# Antibody variants against the Psb28 protein

The target is Psb28 from Synechococcus elongatus, a small protein associated with photosystem II assembly. Its modelled binding site spans several strands and the neighbouring loops and helices, with both charged and nonpolar residues.

Target sequence: MSAAIQFTRGIDEPVVPDVRLTRSRDGQNGTATFYFDEPQALVGEVRQDITGMYLLDDEGELATREVKAKFINGQPAGLEAVYLMRSPEEWDRFMRFMQRYAEANGLGFTEA

Starting antibody Fv: VH: EVQLLESGGGLVQPGGSLRLSCAASGFTFDDHRMSWVRQAPGKGLEWVSSIGLMLPLTYYADSVKGRFTISRDNSKNTLYLQMNSLRAEDTAVYYCARHPHFGGGPDQQTIVWGQGTTVTVSS VL: QAVLTQPASLSASPGASASLTCTLRSGISVGGYFIYWYQQKPGSPPQYLLRYLSDSIKQQGSGVPSRFSGSKDASANAGILLISGLQSEDEADYYCMIRHNNGYVFGGGTKLTVL

Predicted starting complex, target first:
């Protein structure tokens, strides 16, 4: 995979997230919130120790430790992760990852 | 009350185009992945396409890739399906479906289907 | 081979139980998937019933009676929808679904007749 998301280093998460982006009007700050519905990290046969979220491509790694479980009936069923961007350069780097990730997963990617 | 209402179906010739709409109400549309699912006359359910939230990643069944485009307008609480190069095998009732949002309450964690809109592709 | 296989029909008596199976093809293990179940009555859209991963990770649809339940038979590589205390209104088509290869796949459906 030329681009992947991991919750445990070395283990690719095959479930594709829903992503919400927010950007300040001056472009200096951004937030990407990832919503994973039933990710293999939680619901797979092999239980994983979740240490963070790692966004990996051929350029390198973006990481966040802001990952929390979401629950149905008291049981973990989803993951929410927040990635902060504190400059236009960080925003552009994140967007390059997202484009590569979409391509690697055979997904369409259109800017709204 | 959560509601999904599809529209835009009709009769079209092969090679033609149609645009379907799904009007959503009674929930925070922006928080949910949305799908189109179709059902040919007398046949089972077939997933067509899905769209994510605000950076929308889009997904397509192999049978429609390159011909169909899913989109959403969160300001209008509306999901769309642009269907181009239509074929006879695209004839079906097209349903809009709302996927769960785990960050919400119990009513947001369930799956909701619309009423469907009929597309007929025939010479 | 279809990704999900369901028997085309099943009959059962009022008050009895029906066990509807959804078999995953060879090479795909049922243990790693949520199995989603939907009910569809003639002339109506599908209705979500429940999803089942394990006894500890499952979700019942809003307003769906507890006599509908999910399980798995690992030896048959199948998800199971159990309907106990069958009522005449349970006569319907039943579809299973999984999220597979970043898309969604439905089974062919089972027509349940309550005689």
């Amino acid at each position: 995979m030329s681009a992947a998301i991991q919750f445990t280093r070395g283990i690719d998460e095959p479930v594709v997230p829903d992503v919400r982006l927010t950007r300040s009007r001056d472009g200096q700050n951004g937030t990407a919130t990832f919503y994973f519905d039933e990710p293999q990290a939680l619901v797979g046969e092999v239980r994983q120790d979740i240490t963070g979220m790692y966004l990996l491509d051929d350029e390198g790694e973006l990481a966040t430790r802001e990952v929390k479980a979401k629950f149905i009936n008291g049981q973990p069923a989803g993951l929410e992760a927040v990635y902060l961007m504190r400059s236009p350069e960080e925003w552009d780097r994140f967007m390059r990852f997202m484009q590569r990730y979409a391509e690697a997963n055979g997904l369409g990617f259109t800017e709204a | 009350e959560v509601q999904l209402l599809e529209s835009g179906g009709g009769l079209v010739q092969p090679g033609g185009s149609l645009r379907l709409s799904c009007a959503a109400s009674g929930f925070t549309f922006d928080d949910h992945r949305m799908s189109w699912v179709r059902q040919a006359p007398g046949k089972g359910l077939e997933w067509v396409s899905s769209i994510g939230l605000m950076l929308p990643l889009t997904y397509y069944a192999d049978s429609v890739k390159g011909r169909f485009t899913i989109s959403r307008d969160n300001s209008k609480n509306t999901l769309y399906l642009q269907m181009n190069s239509l074929r006879a095998e695209d004839t079906a009732v097209y349903y809009c479906a709302r996927h769960p949002h785990f960050g919400g309450g119990p009513d947001q964690q369930t799956i909701v289907w619309g009423q469907g809109t009929t597309v007929t592709v025939s010479s | 081979q279809a990704v999900l296989t369901q028997p085309a029909s099943l009959s059962a008596s009022p008050g009895a139980s029906a066990s509807l199976t959804c078999t995953l093809r060879s090479g795909i293990s049922v243990g790693g998937y949520f199995i989603y179940w939907y009910q569809q009555k003639p002339g109506s859209p599908p209705q979500y019933l429940l999803r089942y991963l394990s006894d500890s990770i499952k979700q019942q649809g809003s307003g769906v009676p507890s006599r509908f339940s999910g399980s798995k038979d690992a030896s048959a590589n199948a998800g199971i929808l159990l309907i106990s205390g069958l009522q005449s209104e349970d006569e319907a088509d039943y579809y299973c679904m999984i999220r597979h290869n970043n898309g969604y796949v439905f089974g062919g459906g089972t027509k349940l007749t309550v005689l």

Binder residues carry H: for the heavy chain or L: for the light chain, and target residues have no prefix. Numbering is sequential along each chain. Each variant is built on and compared with the best design so far, called the reference. All structures and outcomes are computed: each verdict rests on the score of a predicted interface, with no laboratory measurement behind it.

1. Q: What does H:p.Pro56Trp/H:p.Phe102Glu do to the starting design?
A: It is inferior by the score, so the start remains the reference. The mutations put a bulky ring in CDR-H2 and replace a ring in CDR-H3 with a negative charge. Neither design can be placed reliably on the target, so contacts offer no explanation.

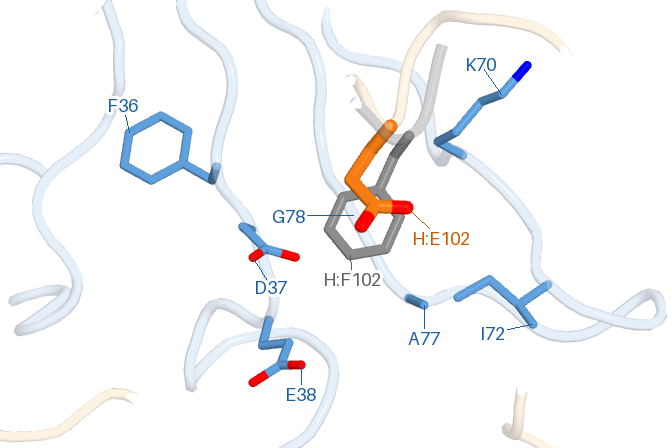
H:p.Phe102Glu near Asp37, Lys70, Ile72 and Ala77, with the old side chain gray, the new one orange and target residues blue. In every panel, a dashed line is a polar contact in that particular model; the discussion ignores those that don't recur across predictions.

2. Q: How does H:p.Met54Asn/H:p.Thr58Leu, in CDR-H2, fare?
A: Predicted affinity is far higher, and this becomes the reference. Where the earlier placement is uncertain, H:Asn54 now lies against Arg20 and Leu21 and hydrogen-bonds to the Leu21 backbone. H:Leu58 rests on Gly108, and their backbones share a hydrogen bond. The pair may anchor the loop at two points, though neither mutation is tested alone.

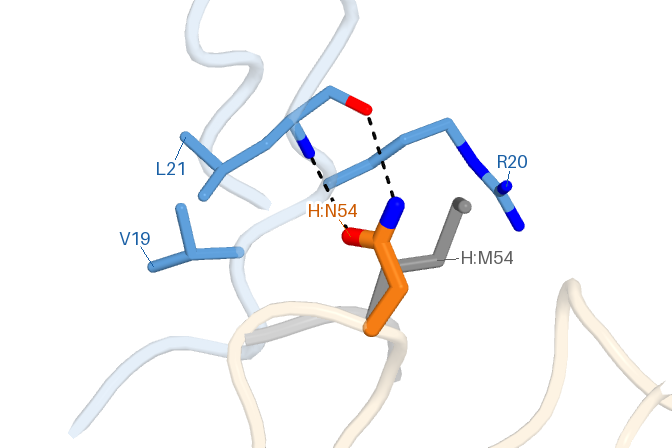
H:p.Met54Asn beside Val19, Arg20 and Leu21.

3. Q: What follows from L:p.Lys58Ser, in CDR-L2?
A: It is slightly superior by the score and is carried forward. Both residues hydrogen-bond to Gln75 through their own backbone, which needs no particular side chain. Elsewhere H:Leu53 gains contact with Arg20, but nothing local explains the small gain.

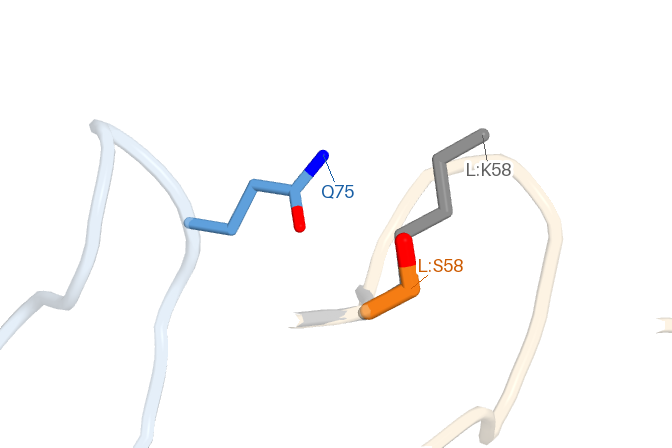
L:p.Lys58Ser with Gln75.

4. Q: How does H:p.Tyr59Asp/H:p.His101Met/L:p.Ser58Arg compare with the reference?
A: It is predicted to destabilize the complex and is dropped. H:Tyr59 in CDR-H2 covers Val16 and Leu107, whereas aspartate reaches only Leu107. In CDR-H3, methionine loses the contact H:His101 makes with Tyr35, while L:Arg58 keeps the backbone bond to Gln75. Lost ring packing and a charge beside nonpolar residues are both plausible costs.

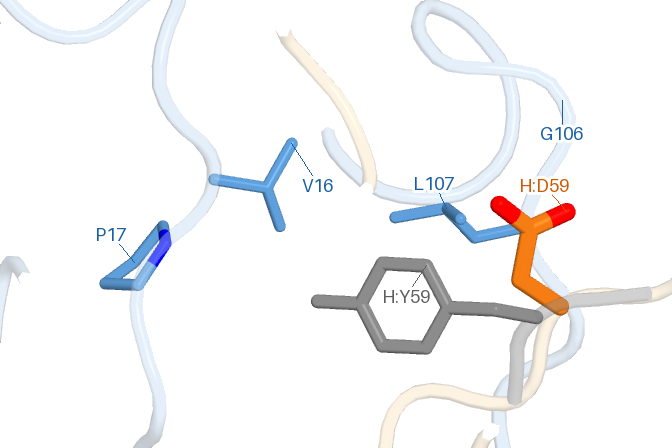
H:p.Tyr59Asp among Val16, Pro17, Gly106 and Leu107.

5. Q: What is the effect of L:p.Ile57Val, in CDR-L2?
A: Predicted affinity is about the same, and the reference stays. Valine is one carbon smaller but meets Pro76 just as isoleucine does, suggesting that the extra carbon matters little.

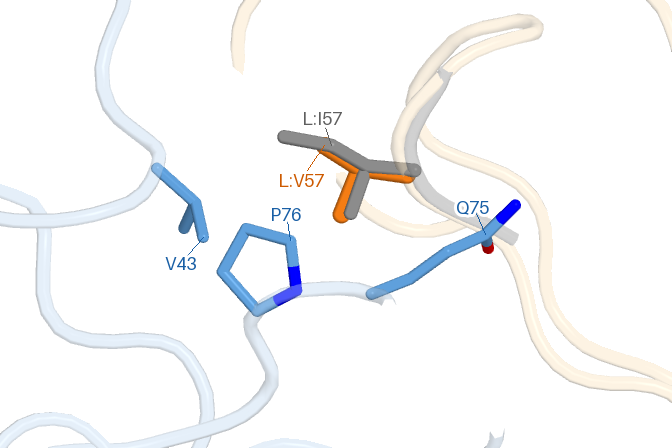
L:p.Ile57Val near Val43, Gln75 and Pro76.

6. Q: What happens with H:p.Pro56Phe/L:p.Arg99Phe?
A: The variant is far inferior by the score and is set aside. H:Pro56 only grazes the target, while phenylalanine lies along Thr110, Glu111 and Ala112 and forms a backbone bond with Thr110. However, CDR-L3 loses the hydrogen bond from L:Arg99 to the Val16 backbone, and H:Leu55 loses its backbone pairing with Val19. These losses probably outweigh the added packing, and either mutation could be responsible.

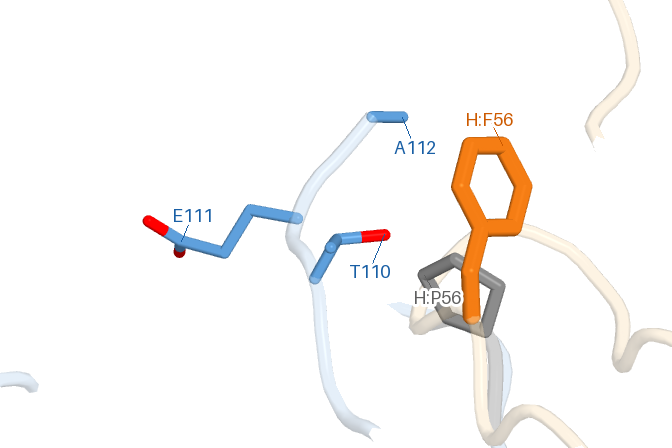
H:p.Pro56Phe alongside Thr110, Glu111 and Ala112.

7. Q: Where does H:p.Leu55Gly, in CDR-H2, rank?
A: Predicted affinity is far lower, so leucine stays. H:Leu55 nestles among Val19, Leu21, Phe94, Met98 and Phe109 and pairs its backbone with Val19. Glycine merely brushes Thr110, and H:Leu53 also comes away from Asp18, Val19 and Arg20. This single mutation suggests that leucine is a hydrophobic anchor that holds the surrounding loop in place.

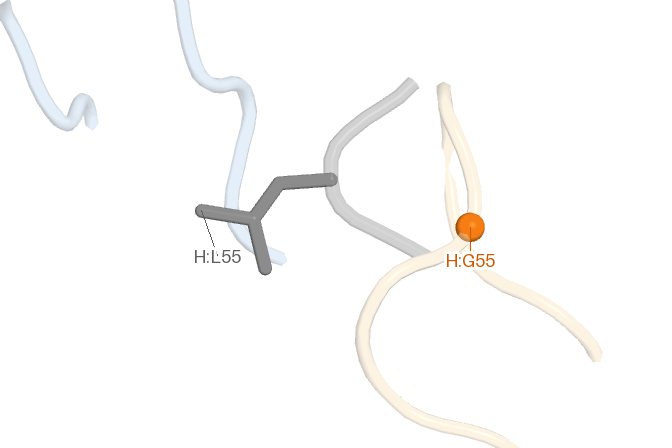
H:p.Leu55Gly, with the old binder laid onto the new pose and no target residue near enough to draw.

8. Q: What does H:p.Asp30Tyr/H:p.Gln109Ile/L:p.Gly32Ile do?
A: The combination is predicted to destabilize the complex and is not kept. In CDR-H1, H:Tyr30 leans on Arg20, which aspartate hardly reaches, and in CDR-H3, H:Ile109 retains contact with Ile72. In CDR-L1, L:Ile32 adds a backbone bond to Gln40 where glycine has only a faint contact. These apparent gains do not explain the result.

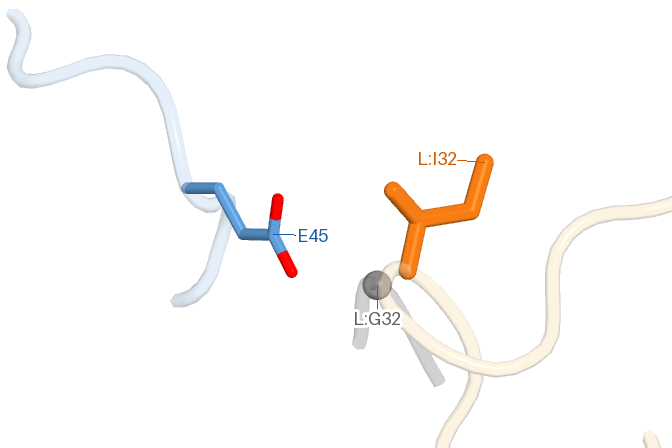
L:p.Gly32Ile with Glu45.

9. Q: How does L:p.Phe34Tyr/L:p.Ser58Lys fare?
A: It is about level by the score, leaving the reference unchanged. Either ring at L:34 in CDR-L1 sits against Glu38 and Val43, and the added hydroxyl finds no hydrogen-bond partner on the target. Lysine preserves the backbone bond to Gln75, so both positions seem to work much as before.

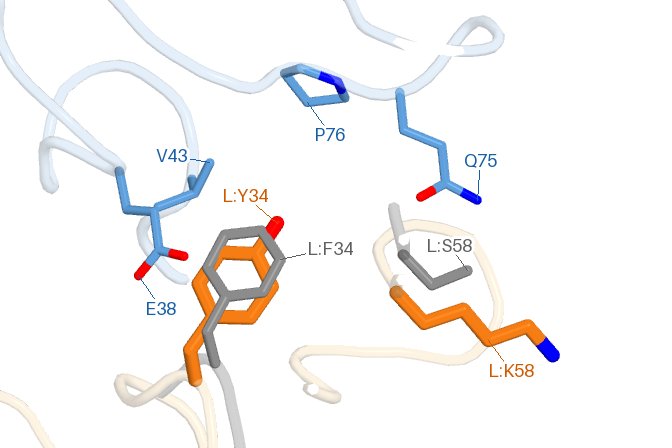
L:p.Phe34Tyr/L:p.Ser58Lys with Glu38, Val43, Gln75 and Pro76.

10. Q: What results from H:p.Gln109Leu/L:p.Leu53Tyr/L:p.Ser58Lys?
A: It is predicted to stabilize the complex, and all three mutations enter the reference. L:Tyr53 in CDR-L2 keeps leucine's contact with Val43 and adds a hydrogen bond to that residue's backbone. H:Leu109 meets Ile72 as glutamine does, but with a nonpolar side chain, and L:Lys58 still bonds to Gln75. The new bond or the closer hydrophobic match may help, but their shares cannot be separated.

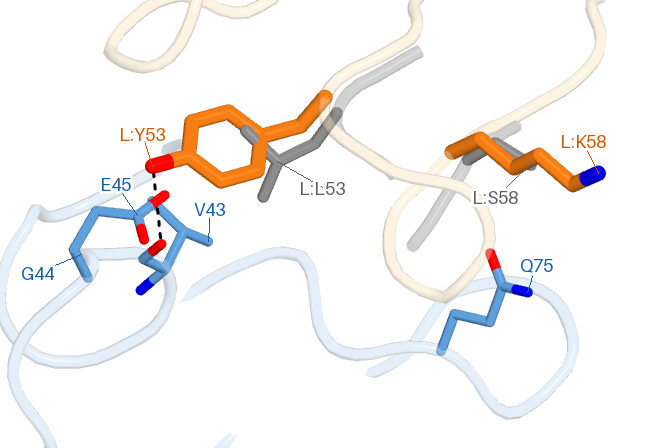
L:p.Leu53Tyr/L:p.Ser58Lys near Val43, Gly44, Glu45 and Gln75.

11. Q: How does L:p.Gly31Asn/L:p.Arg99Trp compare?
A: Predicted affinity is lower, and the reference holds. L:Arg99 hydrogen-bonds to the backbones of Val16 and Asp37, whereas tryptophan makes no lasting target contact. Either residue at L:31 only skims Glu45. Losing arginine, a long donor suited to backbone carbonyls, is the likelier cause and would fit variant 6.

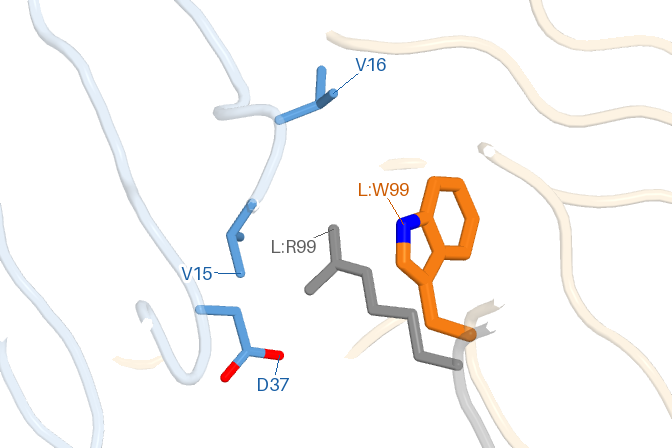
L:p.Arg99Trp with Val15, Val16 and Asp37.

12. Q: What is the effect of H:p.Arg33Lys/L:p.Tyr53Leu?
A: Predicted stability is essentially unchanged, and the variant is not adopted. In CDR-H1, lysine stays against Asp18 but lacks arginine's salt bridge to it and hydrogen bond to the Val16 backbone. L:Leu53 gives up the bond to Val43 and most of the contact. New hydrogen bonds from L:Ser29 to Glu45 and L:Gly32 to Gln40 may compensate. The tie cautions against crediting tyrosine alone for variant 10.

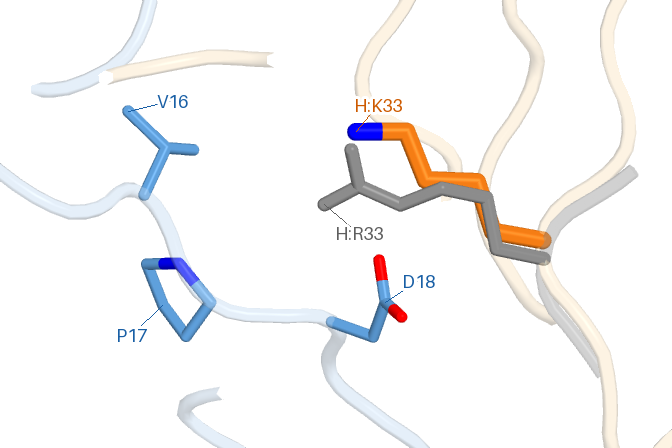
H:p.Arg33Lys beside Val16, Pro17 and Asp18.

13. Q: What happens with H:p.Arg33Lys/L:p.Tyr104Lys?
A: This pair is inferior by the score and is dropped. H:Lys33 forfeits the same polar bonds, and H:Tyr59 parts from Val16 and Leu107. Neither residue at L:104 in CDR-L3 holds a steady contact with the target. Since variant 12 tolerates H:Lys33, an indirect effect of replacing L:Tyr104, perhaps on loop support, is plausible but unproven.

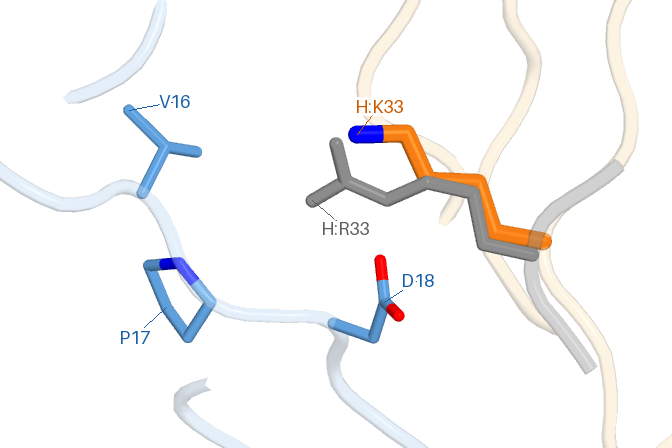
H:p.Arg33Lys in this variant, with Val16, Pro17 and Asp18.

14. Q: Where does H:p.Pro56Leu/H:p.His101Asn rank?
A: Its predicted affinity is lower, so neither mutation is kept. H:Leu56 retains proline's contact with Thr110, adds a backbone bond there and reaches Ala112. H:Asn101 scarcely meets Tyr35, on which histidine rests, and H:Arg33 loses its bond to Val16. The cost may lie in losing the histidine ring, proline's restraint on the loop, or both.

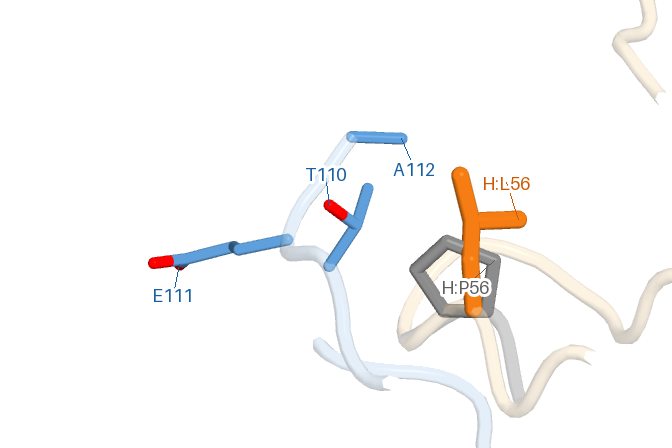
H:p.Pro56Leu next to Thr110, Glu111 and Ala112.

15. Q: What does H:p.Leu57Ile/H:p.Tyr59Trp/L:p.Tyr36Thr do?
A: It is predicted to destabilize the complex slightly, and the reference stands. H:Ile57 keeps Leu107 but trades Phe109 for Val16, while H:Trp59 covers Val16 and Leu107 as tyrosine does. In CDR-L1, the short threonine loses the packing and hydrogen bond that L:Tyr36 makes with Glu38. That loss may explain the dip, since the heavy-chain mutations preserve nonpolar contact.

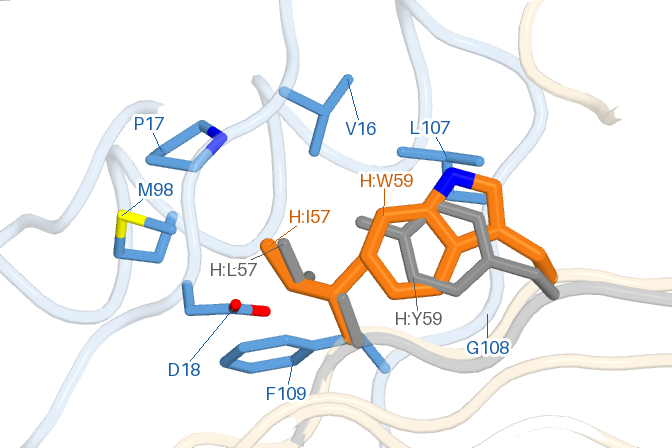
H:p.Leu57Ile/H:p.Tyr59Trp near Val16, Met98, Leu107 and Phe109.

The best design overall is variant 10, whose predicted affinity is far higher than the start's and whose interface is modelled with confidence. It carries H:p.Met54Asn/H:p.Thr58Leu/H:p.Gln109Leu/L:p.Leu53Tyr, with L:58 back at its original lysine.

Final sequence: VH: EVQLLESGGGLVQPGGSLRLSCAASGFTFDDHRMSWVRQAPGKGLEWVSSIGLNLPLLYYADSVKGRFTISRDNSKNTLYLQMNSLRAEDTAVYYCARHPHFGGGPDQLTIVWGQGTTVTVSS VL: QAVLTQPASLSASPGASASLTCTLRSGISVGGYFIYWYQQKPGSPPQYLLRYYSDSIKQQGSGVPSRFSGSKDASANAGILLISGLQSEDEADYYCMIRHNNGYVFGGGTKLTVL

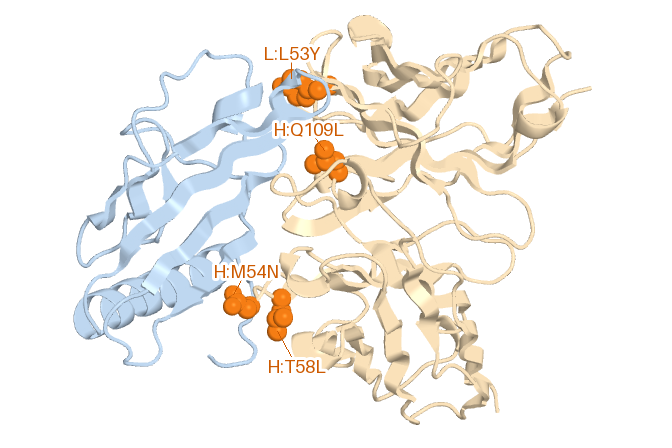
The whole final complex, with the target pale blue, the binder pale orange and side chains that differ from the start as orange spheres.

The predictions favor an interface built around CDR-H2. The clearest requirement is a hydrophobic side chain like H:Leu55 among Val19, Leu21, Phe94, Met98 and Phe109. Around it they favor the H:Asn54 and H:Leu58 pair, which bonds to the target backbone, an aliphatic residue at H:57, and an aromatic ring at H:59 over Val16 and Leu107.

Beyond that loop, the evidence comes mostly from combined mutations and modelled contacts. The favored design places H:His101 on Tyr35 and the nonpolar H:Phe102 and H:Leu109 on Ile72. L:Arg99, L:Tyr36 and L:Tyr53 supply hydrogen bonds, while salt bridges join H:Asp31 to Arg20, H:Arg33 to Asp18, and L:Arg51 to Asp37 and Glu38. There appears to be some latitude at L:34, L:57 and L:58.

The predictions disfavor glycine at H:55 and, less certainly, aspartate at H:59, aromatic residues at L:99, and replacement of H:Pro56 or H:His101. Extra contacts at a mutated position do not ensure higher predicted affinity, especially when existing anchors are lost.